# A minibinder on the helix and loops of a YecA family protein

The surface covered by this 81-residue minibinder lay near the N-terminus of its target, a YecA family protein from Burkholderiales. It combined a helix bearing acidic and nonpolar side chains with neighbouring loops.

Target sequence: MSSISTTSPLSDDEYAELDLLLAKPALAQRAMDVSMLEGLITAAALSPNQLASSLWLPWVWDRAAGAEASTLDAADTARAEALARRHFDYMVEWLAKDPNSFEPIYECGREWSVPGWCTGFMRGTALDKPQWAALAVSHPEYLAPFKHLACATELDDEAAEEAMEAVIPSVIAINEAWARQRHLKSQAHSQAGSTVLREVPKTGRNDPCHCGSGKKYKKCCAGADSAAG

Starting binder: MRSSEYYRALYELAKAAGMVKPVFETENYSVYQMEAPYRNSDGSRRGRYFIVDREGNLVRVVPYFDDSDYEEAVRAARALE

Computed backbone of the complex, before any changes:
């Protein structure tokens, strides 16, 4: 019964460790921070193609140009890679198994850059251009929040807040649009006898609105019981 | 993720790595600065001010997005007195 997920989320200490490693002078302020890195790997995890870490790691070391190798020493490089890859693997599992609970790191506090997160996300979409170009044609509204927030200094406060409210729904919508495609590719790679566990199509019928967190989810907040309001 | 545990860990790691510098102190508190790892797309900097008591415990964090946040950190340290 080793089917317990081996991909655990980063602990608070490990988030701090990764943030520190990416801030080291050896990277000359060219690296992503944790927020931008999370945006990058979220887009990579959403992609229906399985993207190797060799495709996204170069942008972690140099967010503007990409770098084939980190300028950290070997031990720090290995540690930063291990933490980033684990967060990516966790994101893949999160979006596959419980996408409706998805929350970007900037929901944890205002110190996390939302424009940075969205800039990282848009970099990640460039790693699988054919798929994302097709999505941009069929559902341009799904990419709009990330594009707008990456240039947030050009938005007034109301527009920025509206775009921020759309990030999580857009991630969930993109994930749903490609979930079947990712599932089929995963099964093609491993002819495992794994069963389809609890695959429940996203519906508005189940009422996840009993979270009571005050999160503004129009459909949830408009529920008949006016429950948490 | 719990911000208080993240910041405590970040402060301890940054201190061990020599990545903090003292910038202000009051009678019972010291303020240390950690620089941001990069600039945001709008050019702003990101960093941390750590307010630490005489025993070395982290008691408060002030985010550093621009130079005016130094004055906020100073006010916060004085308010803890």
């Amino acid at each position: 019964m080793s089917s317990i997920s081996t991909t655990s989320p980063l602990s608070d200490d490990e988030y701090a460790e990764l943030d520190l490693l990416l801030a080291k002078p050896a990277l000359a302020q060219r690296a992503m921070d944790v927020s931008m890195l999370e945006g990058l790997i979220t887009a990579a995890a959403l992609s229906p193609n399985q993207l190797a870490s060799s495709l996204w790691l170069p942008w972690v070391w140099d967010r503007a140009a990409g770098a084939e190798a980190s300028t950290l020493d070997a031990a720090d490089t290995a540690r930063a890679e291990a933490l980033a890859r684990r967060h990516f693997d966790y994101m893949v599992e999160w979006l596959a198994k419980d996408p409706n609970s998805f929350e970007p790191i900037y929901e944890c506090g205002r110190e996390w850059s939302v424009p940075g997160w969205c800039t990282g996300f848009m970099r990640g979409t460039a790693l699988d251009k054919p798929q994302w170009a097709a999505l941009a044609v069929s559902h341009p509204e799904y990419l709009a929040p990330f594009k707008h927030l990456a240039c947030a200094t050009e938005l007034d406060d109301e527009a920025a807040e509206e775009a921020m409210e759309a990030v999580i729904p857009s991630v969930i919508a993109i994930n749903e649009a490609w979930a079947r495609q990712r599932h089929l590719k995963s099964q093609a790679h491993s002819q495992a006898g794994s069963t389809v566990l609890r695959e429940v199509p996203k519906t508005g019928r189940n009422d996840p609105c009993h979270c009571g967190s005050g999160k503004k989810y129009k459909k949830c907040c408009a529920g008949a019981d006016s429950a948490a309001g | 993720m719990r911000s208080s545990e993240y910041y405590r860990a970040l402060y301890e790691l940054a201190k061990a790595a020599g990545m903090v510098k003292p910038v202000f102190e009051t009678e019972n508190y010291s303020v240390y600065q950690m620089e941001a790892p990069y600039r945001n797309s709008d050019g702003s900097r990101r960093g941390r001010y750590f307010i630490v008591d005489r025993e070395g415990n982290l008691v408060r964090v002030v985010p550093y997005f621009d130079d005016s946040d130094y004055e906020e950190a100073v006010r916060a340290a004085r308010a803890l007195e």

The binder's first helix lay along target residues D12 to L20, while its loops reached target A23, D33, E111 and W112. All structures and changes in binding described here were computed, and none was confirmed by measurement. Each candidate was built on, and compared with, the best design so far, called the reference.

## The binder's central loop and N-terminal end

S41N changed a binder loop serine that had no steady target contact. It was predicted to be beneficial and became the reference. The asparagine made no steady contact either, but the pose shifted: binder D42 gained a salt bridge to target R63 and a backbone hydrogen bond to T119, and binder L13 packed on target L20. The benefit was probably indirect.

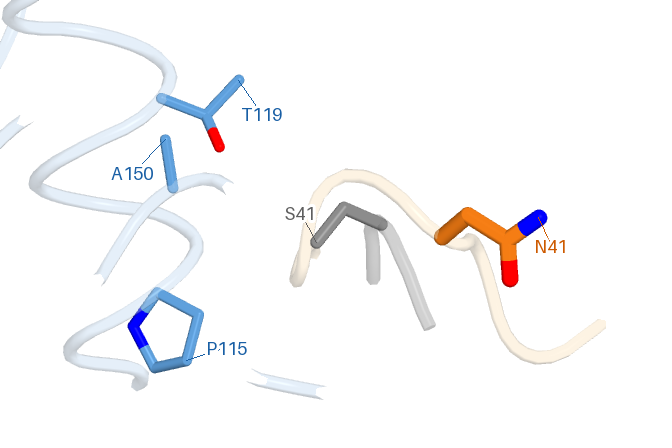
S41N near target P115, T119 and A150, with the old side chain gray, the new one orange and target residues blue. In every panel, a dashed line is a polar contact in that particular model; the description keeps to bonds found in a majority of the models.

M1L and A17E came together. Binder M1 had packed on target D12, Y15, I105, C108 and W112, while A17, in the first helix, only grazed target L20. Predicted affinity was higher, and both changes were kept. L1 held on to Y15, I105 and C108, and E17 packed on L20 and formed a salt bridge with target K24. Binder P37 gained packing on target L22, M32 and D33, although D42 lost its recent contacts. The new charge pair was a plausible contributor, but this candidate could not separate the changes.

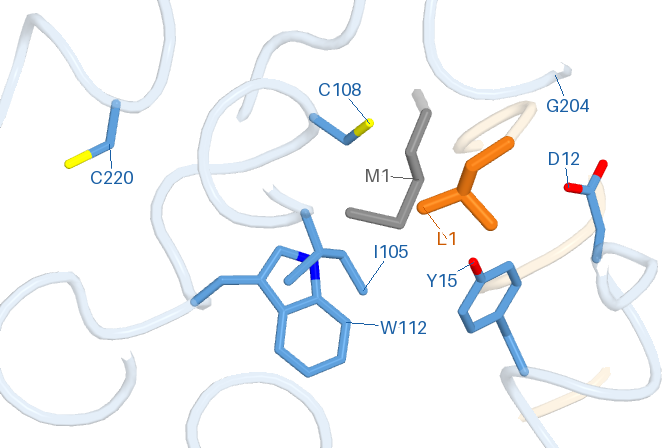
M1L beside target D12, Y15, I105, C108 and W112.

## The middle of the first helix

L10M replaced a binder leucine that packed on target A16, D19 and L20. The candidate scored far below the reference. Methionine reached the same residues, but the pose shifted, and binder R39 lost its hydrogen bond to target Q29 and F65 its packing on target E111. A longer, more flexible chain may have seated the helix less well.

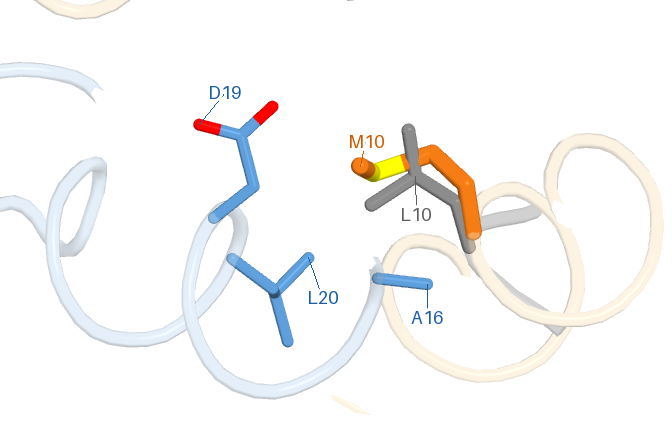
L10M against target A16, D19 and L20.

L10R put a positive charge in place of that leucine on target A16, D19 and L20. This was predicted to be strongly deleterious. In a different pose, the arginine formed salt bridges with target D12 and E111, hydrogen-bonded to the backbone of C108 and packed on C108 and W112. These contacts apparently could not repay the loss of leucine's compact nonpolar fit.

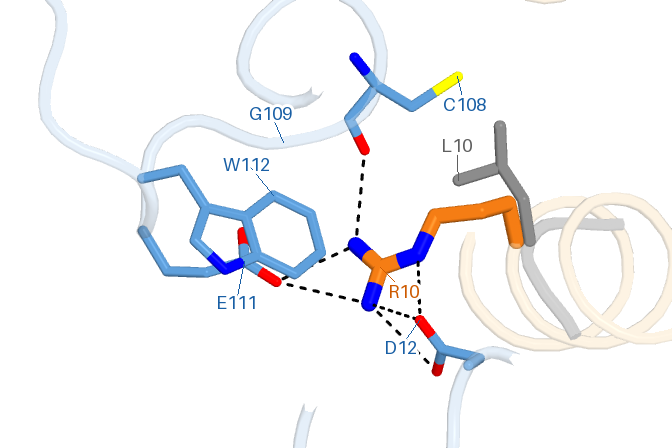
L10R with target D12, C108, E111 and W112, the old binder laid onto the new pose.

## The loop over target M32 and the binder's N-terminus

V20A and Y38F altered two binder loops. V20 had no steady target contact, whereas Y38 packed on target M32, D33, M36 and R63. Predicted affinity was lower. F38 kept those partners and A20 remained out of contact, but binder R39 lost its hydrogen bond to target Q29 as the pose shifted. Either change could have been responsible.

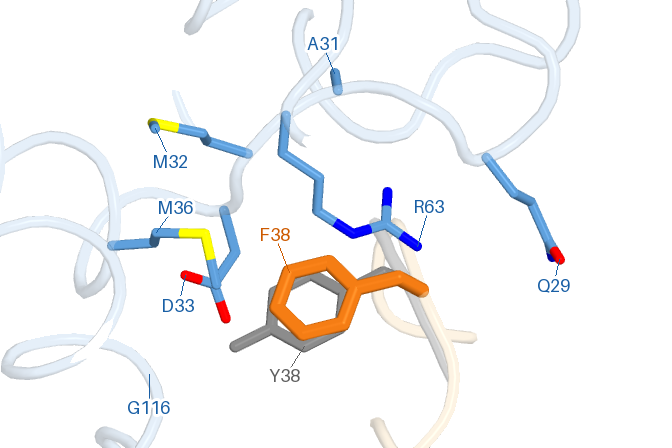
Y38F among target M32, D33, M36 and R63.

P37M was paired with F65H, both in binder loops. P37 had packed on target L22, A23, M32 and D33, and F65 on target R110, E111 and K215. The pair was predicted to be very harmful. M37 retained only A23 and D33, and H65 had no steady contact. Binder Y38 gained a hydrogen bond to D33, but lost packing at both sites probably outweighed it.

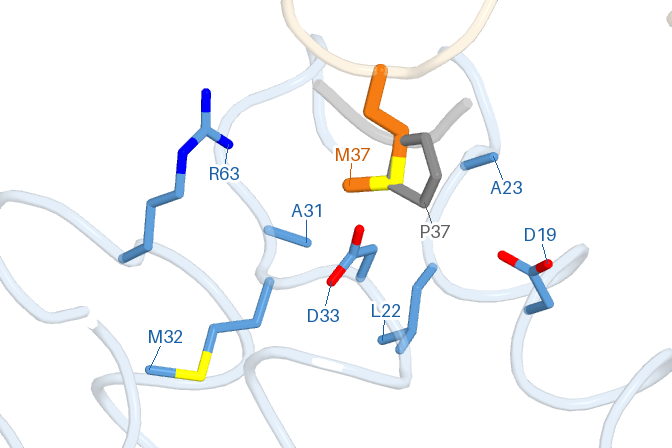
P37M near target L22, A23, M32 and D33.

P37F, made alone, replaced the proline on target L22, A23, M32 and D33 with an aromatic ring. It scored below the reference. Phenylalanine packed on target A23, P25 and Q29, with a backbone hydrogen bond to Q29, and left the proline's other partners. The ring seemed too large for the original niche.

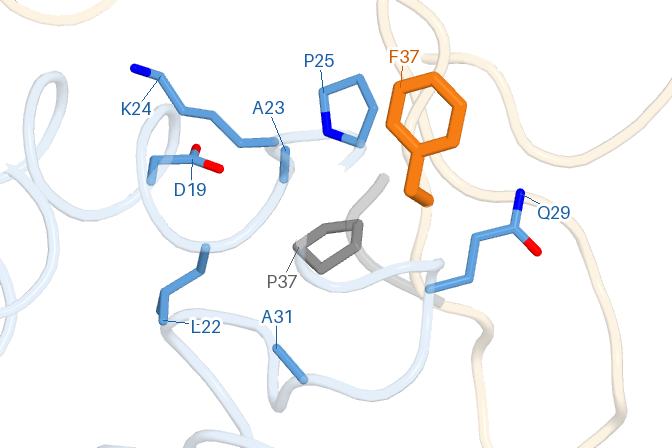
P37F with target L22, A23, P25 and Q29.

L1M restored the binder's original first residue, where leucine had packed on target Y15, I105 and C108. The change was predicted to be neutral, and the reference kept L1. Methionine touched target D12, Y15, C108 and W112. Since either side chain served, the earlier gain from M1L with A17E most likely came from the glutamate.

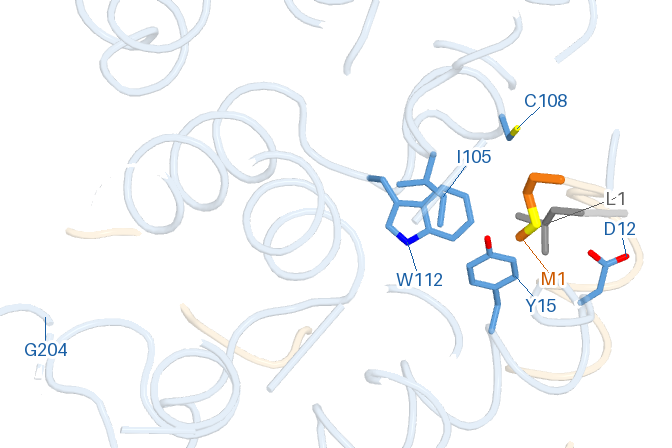
L1M beside target D12, Y15, I105, C108 and W112.

P37L offered a branched aliphatic chain in place of the binder proline on target L22, A23, M32 and D33. Predicted affinity was much lower. Leucine touched only A23, and binder R2 lost its salt bridge to target D12 and M34 its packing on target L20. Nonpolar character was evidently not enough: proline's small ring and constrained backbone probably fitted the loop to this surface.

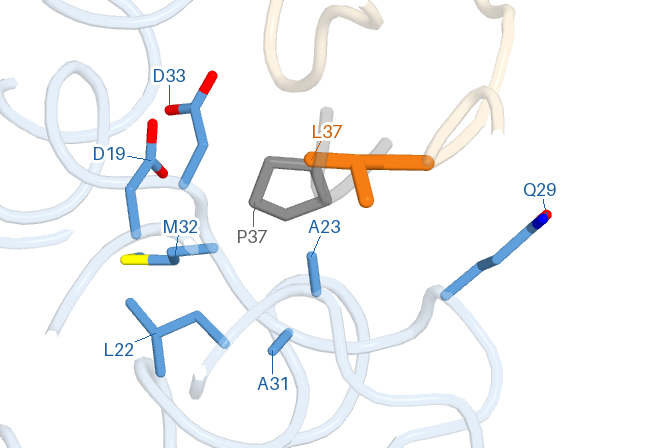
P37L near target L22, A23, M32 and D33.

## The target's acidic helix and the loop around E111

E5M removed a charge from the binder's first helix, where glutamate packed on target D12. Although this separated like charges, it was predicted to be strongly deleterious. Methionine still packed on D12, but the salt bridges from binder R2 to D12 and from binder R46 to target D33 disappeared as the pose shifted. The local contact did not explain so large a loss.

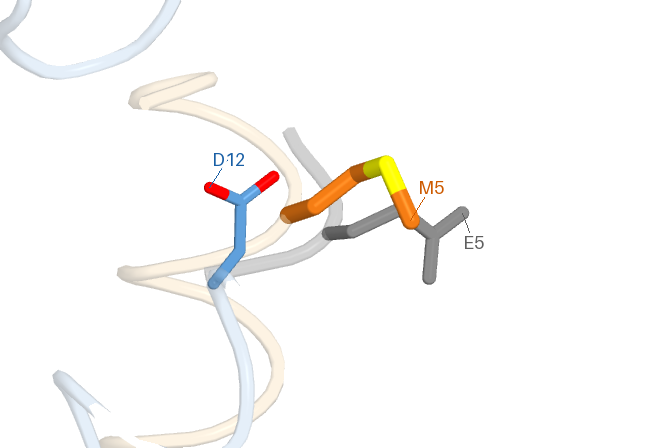
E5M next to target D12.

R48I changed an arginine in the binder's third strand that formed a salt bridge with target D19. The candidate scored below the reference. Isoleucine made no steady contact, and binder L1, L10 and E17 each lost some packing. A short, uncharged chain could neither reach nor neutralise the aspartate, which likely accounted for the decline.

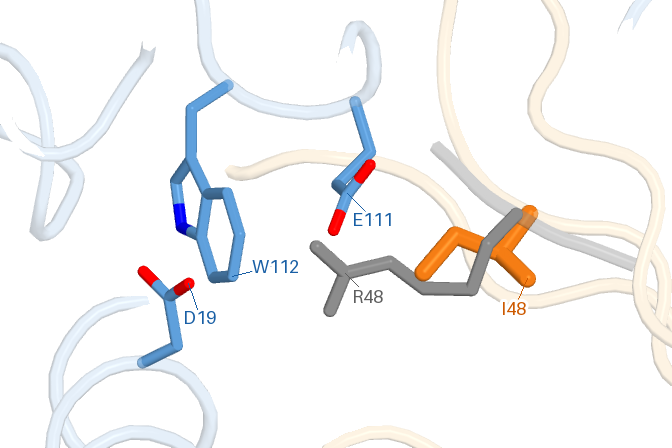
R48I with target D19, E111 and W112.

L10F and D66E were tried together. Binder L10 packed on target A16, D19 and L20, and the loop residue D66 had no steady contact. Predicted affinity fell far below that of the reference. F10 touched the same residues and E66 stayed clear, while binder E17, R39 and R46 lost contacts in a shifted pose. Extra bulk at position 10 would fit the earlier substitutions there, though D66E could not be excluded.

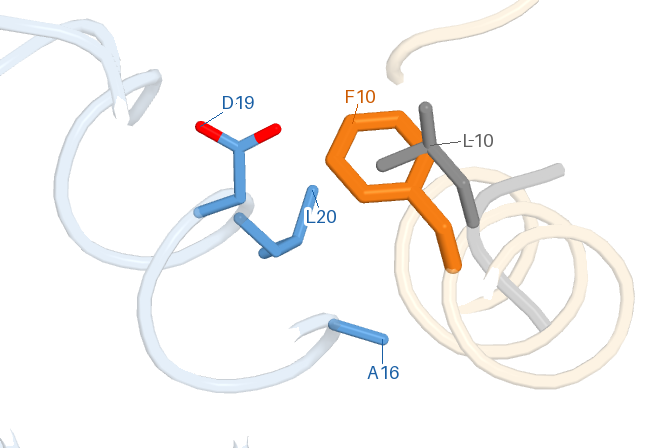
L10F against target A16, D19 and L20.

M34Y and F65Y introduced tyrosines into the binder. M34, in the second strand, had packed on target L20, and F65 on target R110, E111 and K215. The combination was predicted to be very harmful. No reliable pose emerged, so there were no new contacts from which to infer a cause.

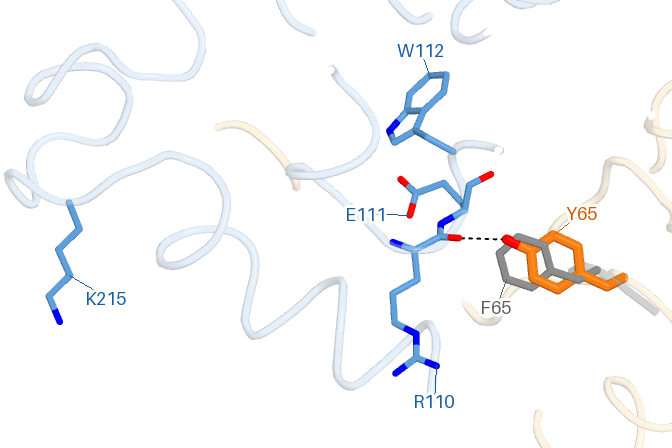
F65Y near target R110, E111, W112 and K215.

Y6R replaced a tyrosine in the binder's first helix that packed on target D12, Y15, A16 and W112 and hydrogen-bonded to D19. It scored far below the reference, and the binder could not be placed with confidence. Arginine might seem suited to such acidic surroundings, but it presumably could not supply both the ring's packing and the hydroxyl's hydrogen bond.

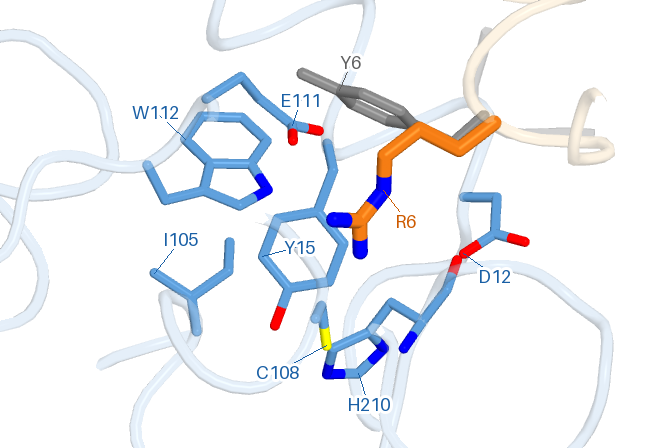
Y6R with target D12, Y15, E111 and W112.

## The edges of the interface

R2F and E5A changed the binder residues facing target D12, where R2 had formed a salt bridge and E5 had packed. The pair was predicted to be deleterious. F2 turned to target I105, C108, G109 and W112, while A5 only brushed D12 and D13. Binder D42 regained target R63 and T119, but P37 lost target L22 and A23. The new aromatic packing apparently did not offset the losses, though neither change was isolated.

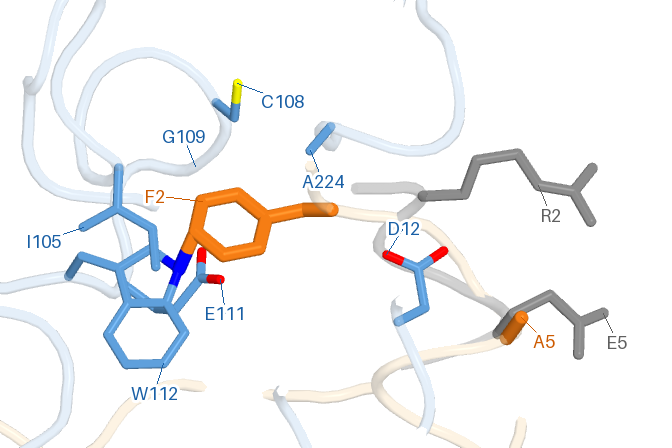
R2F and E5A with target D12, I105, C108 and W112, the old binder laid onto the new pose.

Y38F was next combined with V61A. Binder Y38 packed on target M32, D33, M36 and R63, and V61, in the fourth strand, had no steady contact. This candidate scored above the reference and replaced it. F38 kept the same partners and A61 made no steady contact. In the shifted pose, binder R48 packed on target E111 and hydrogen-bonded to its backbone, and F65 packed on target S113, while binder Y7 lost its hydrogen bond to E111. Because Y38F had fared differently with V20A, the accompanying change seemed to matter, but neither could be credited alone.

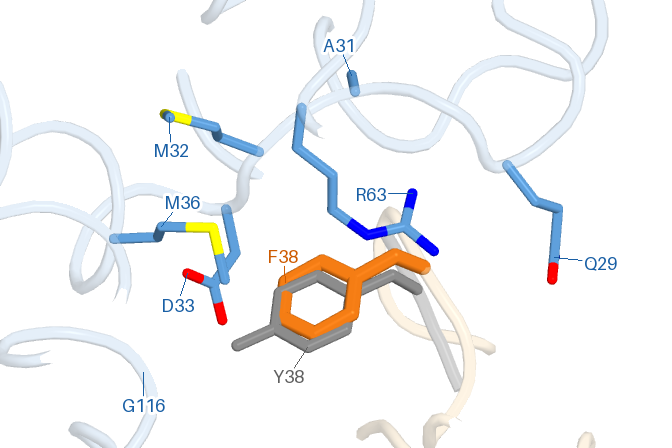
Y38F among target M32, D33, M36 and R63.

## What this surface wanted

That candidate was the best overall, carrying M1L, A17E, Y38F, S41N and V61A. It scored far above the starting design, with a confidently modelled interface.

Final binder: LRSSEYYRALYELAKAEGMVKPVFETENYSVYQMEAPFRNNDGSRRGRYFIVDREGNLVRAVPYFDDSDYEEAVRAARALE

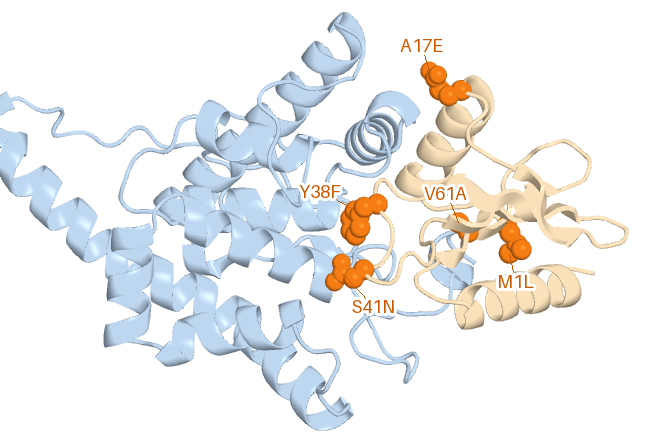
The final complex, with the target pale blue, the binder pale orange and side chains that differ from the start as orange spheres.

The predictions favored tyrosine at binder position 6, against target Y15, W112 and D19, and leucine at 10, against target A16 and L20. They favored proline at 37, nestled among target L22, A23, M32 and D33, followed by an aromatic ring on M32 and M36. Charge helped where it had a specific partner, as with binder R48 at target D19 and binder E17 at target K24. Binder position 1 accepted leucine or methionine, while the support for N41, A61, M34 and F65 was indirect or came from paired changes.

The predictions argued against longer or bulkier side chains at binder positions 10 and 37, against replacing E5 or R48 with nonpolar residues, and against putting arginine at 6 or 10 merely because the target was acidic.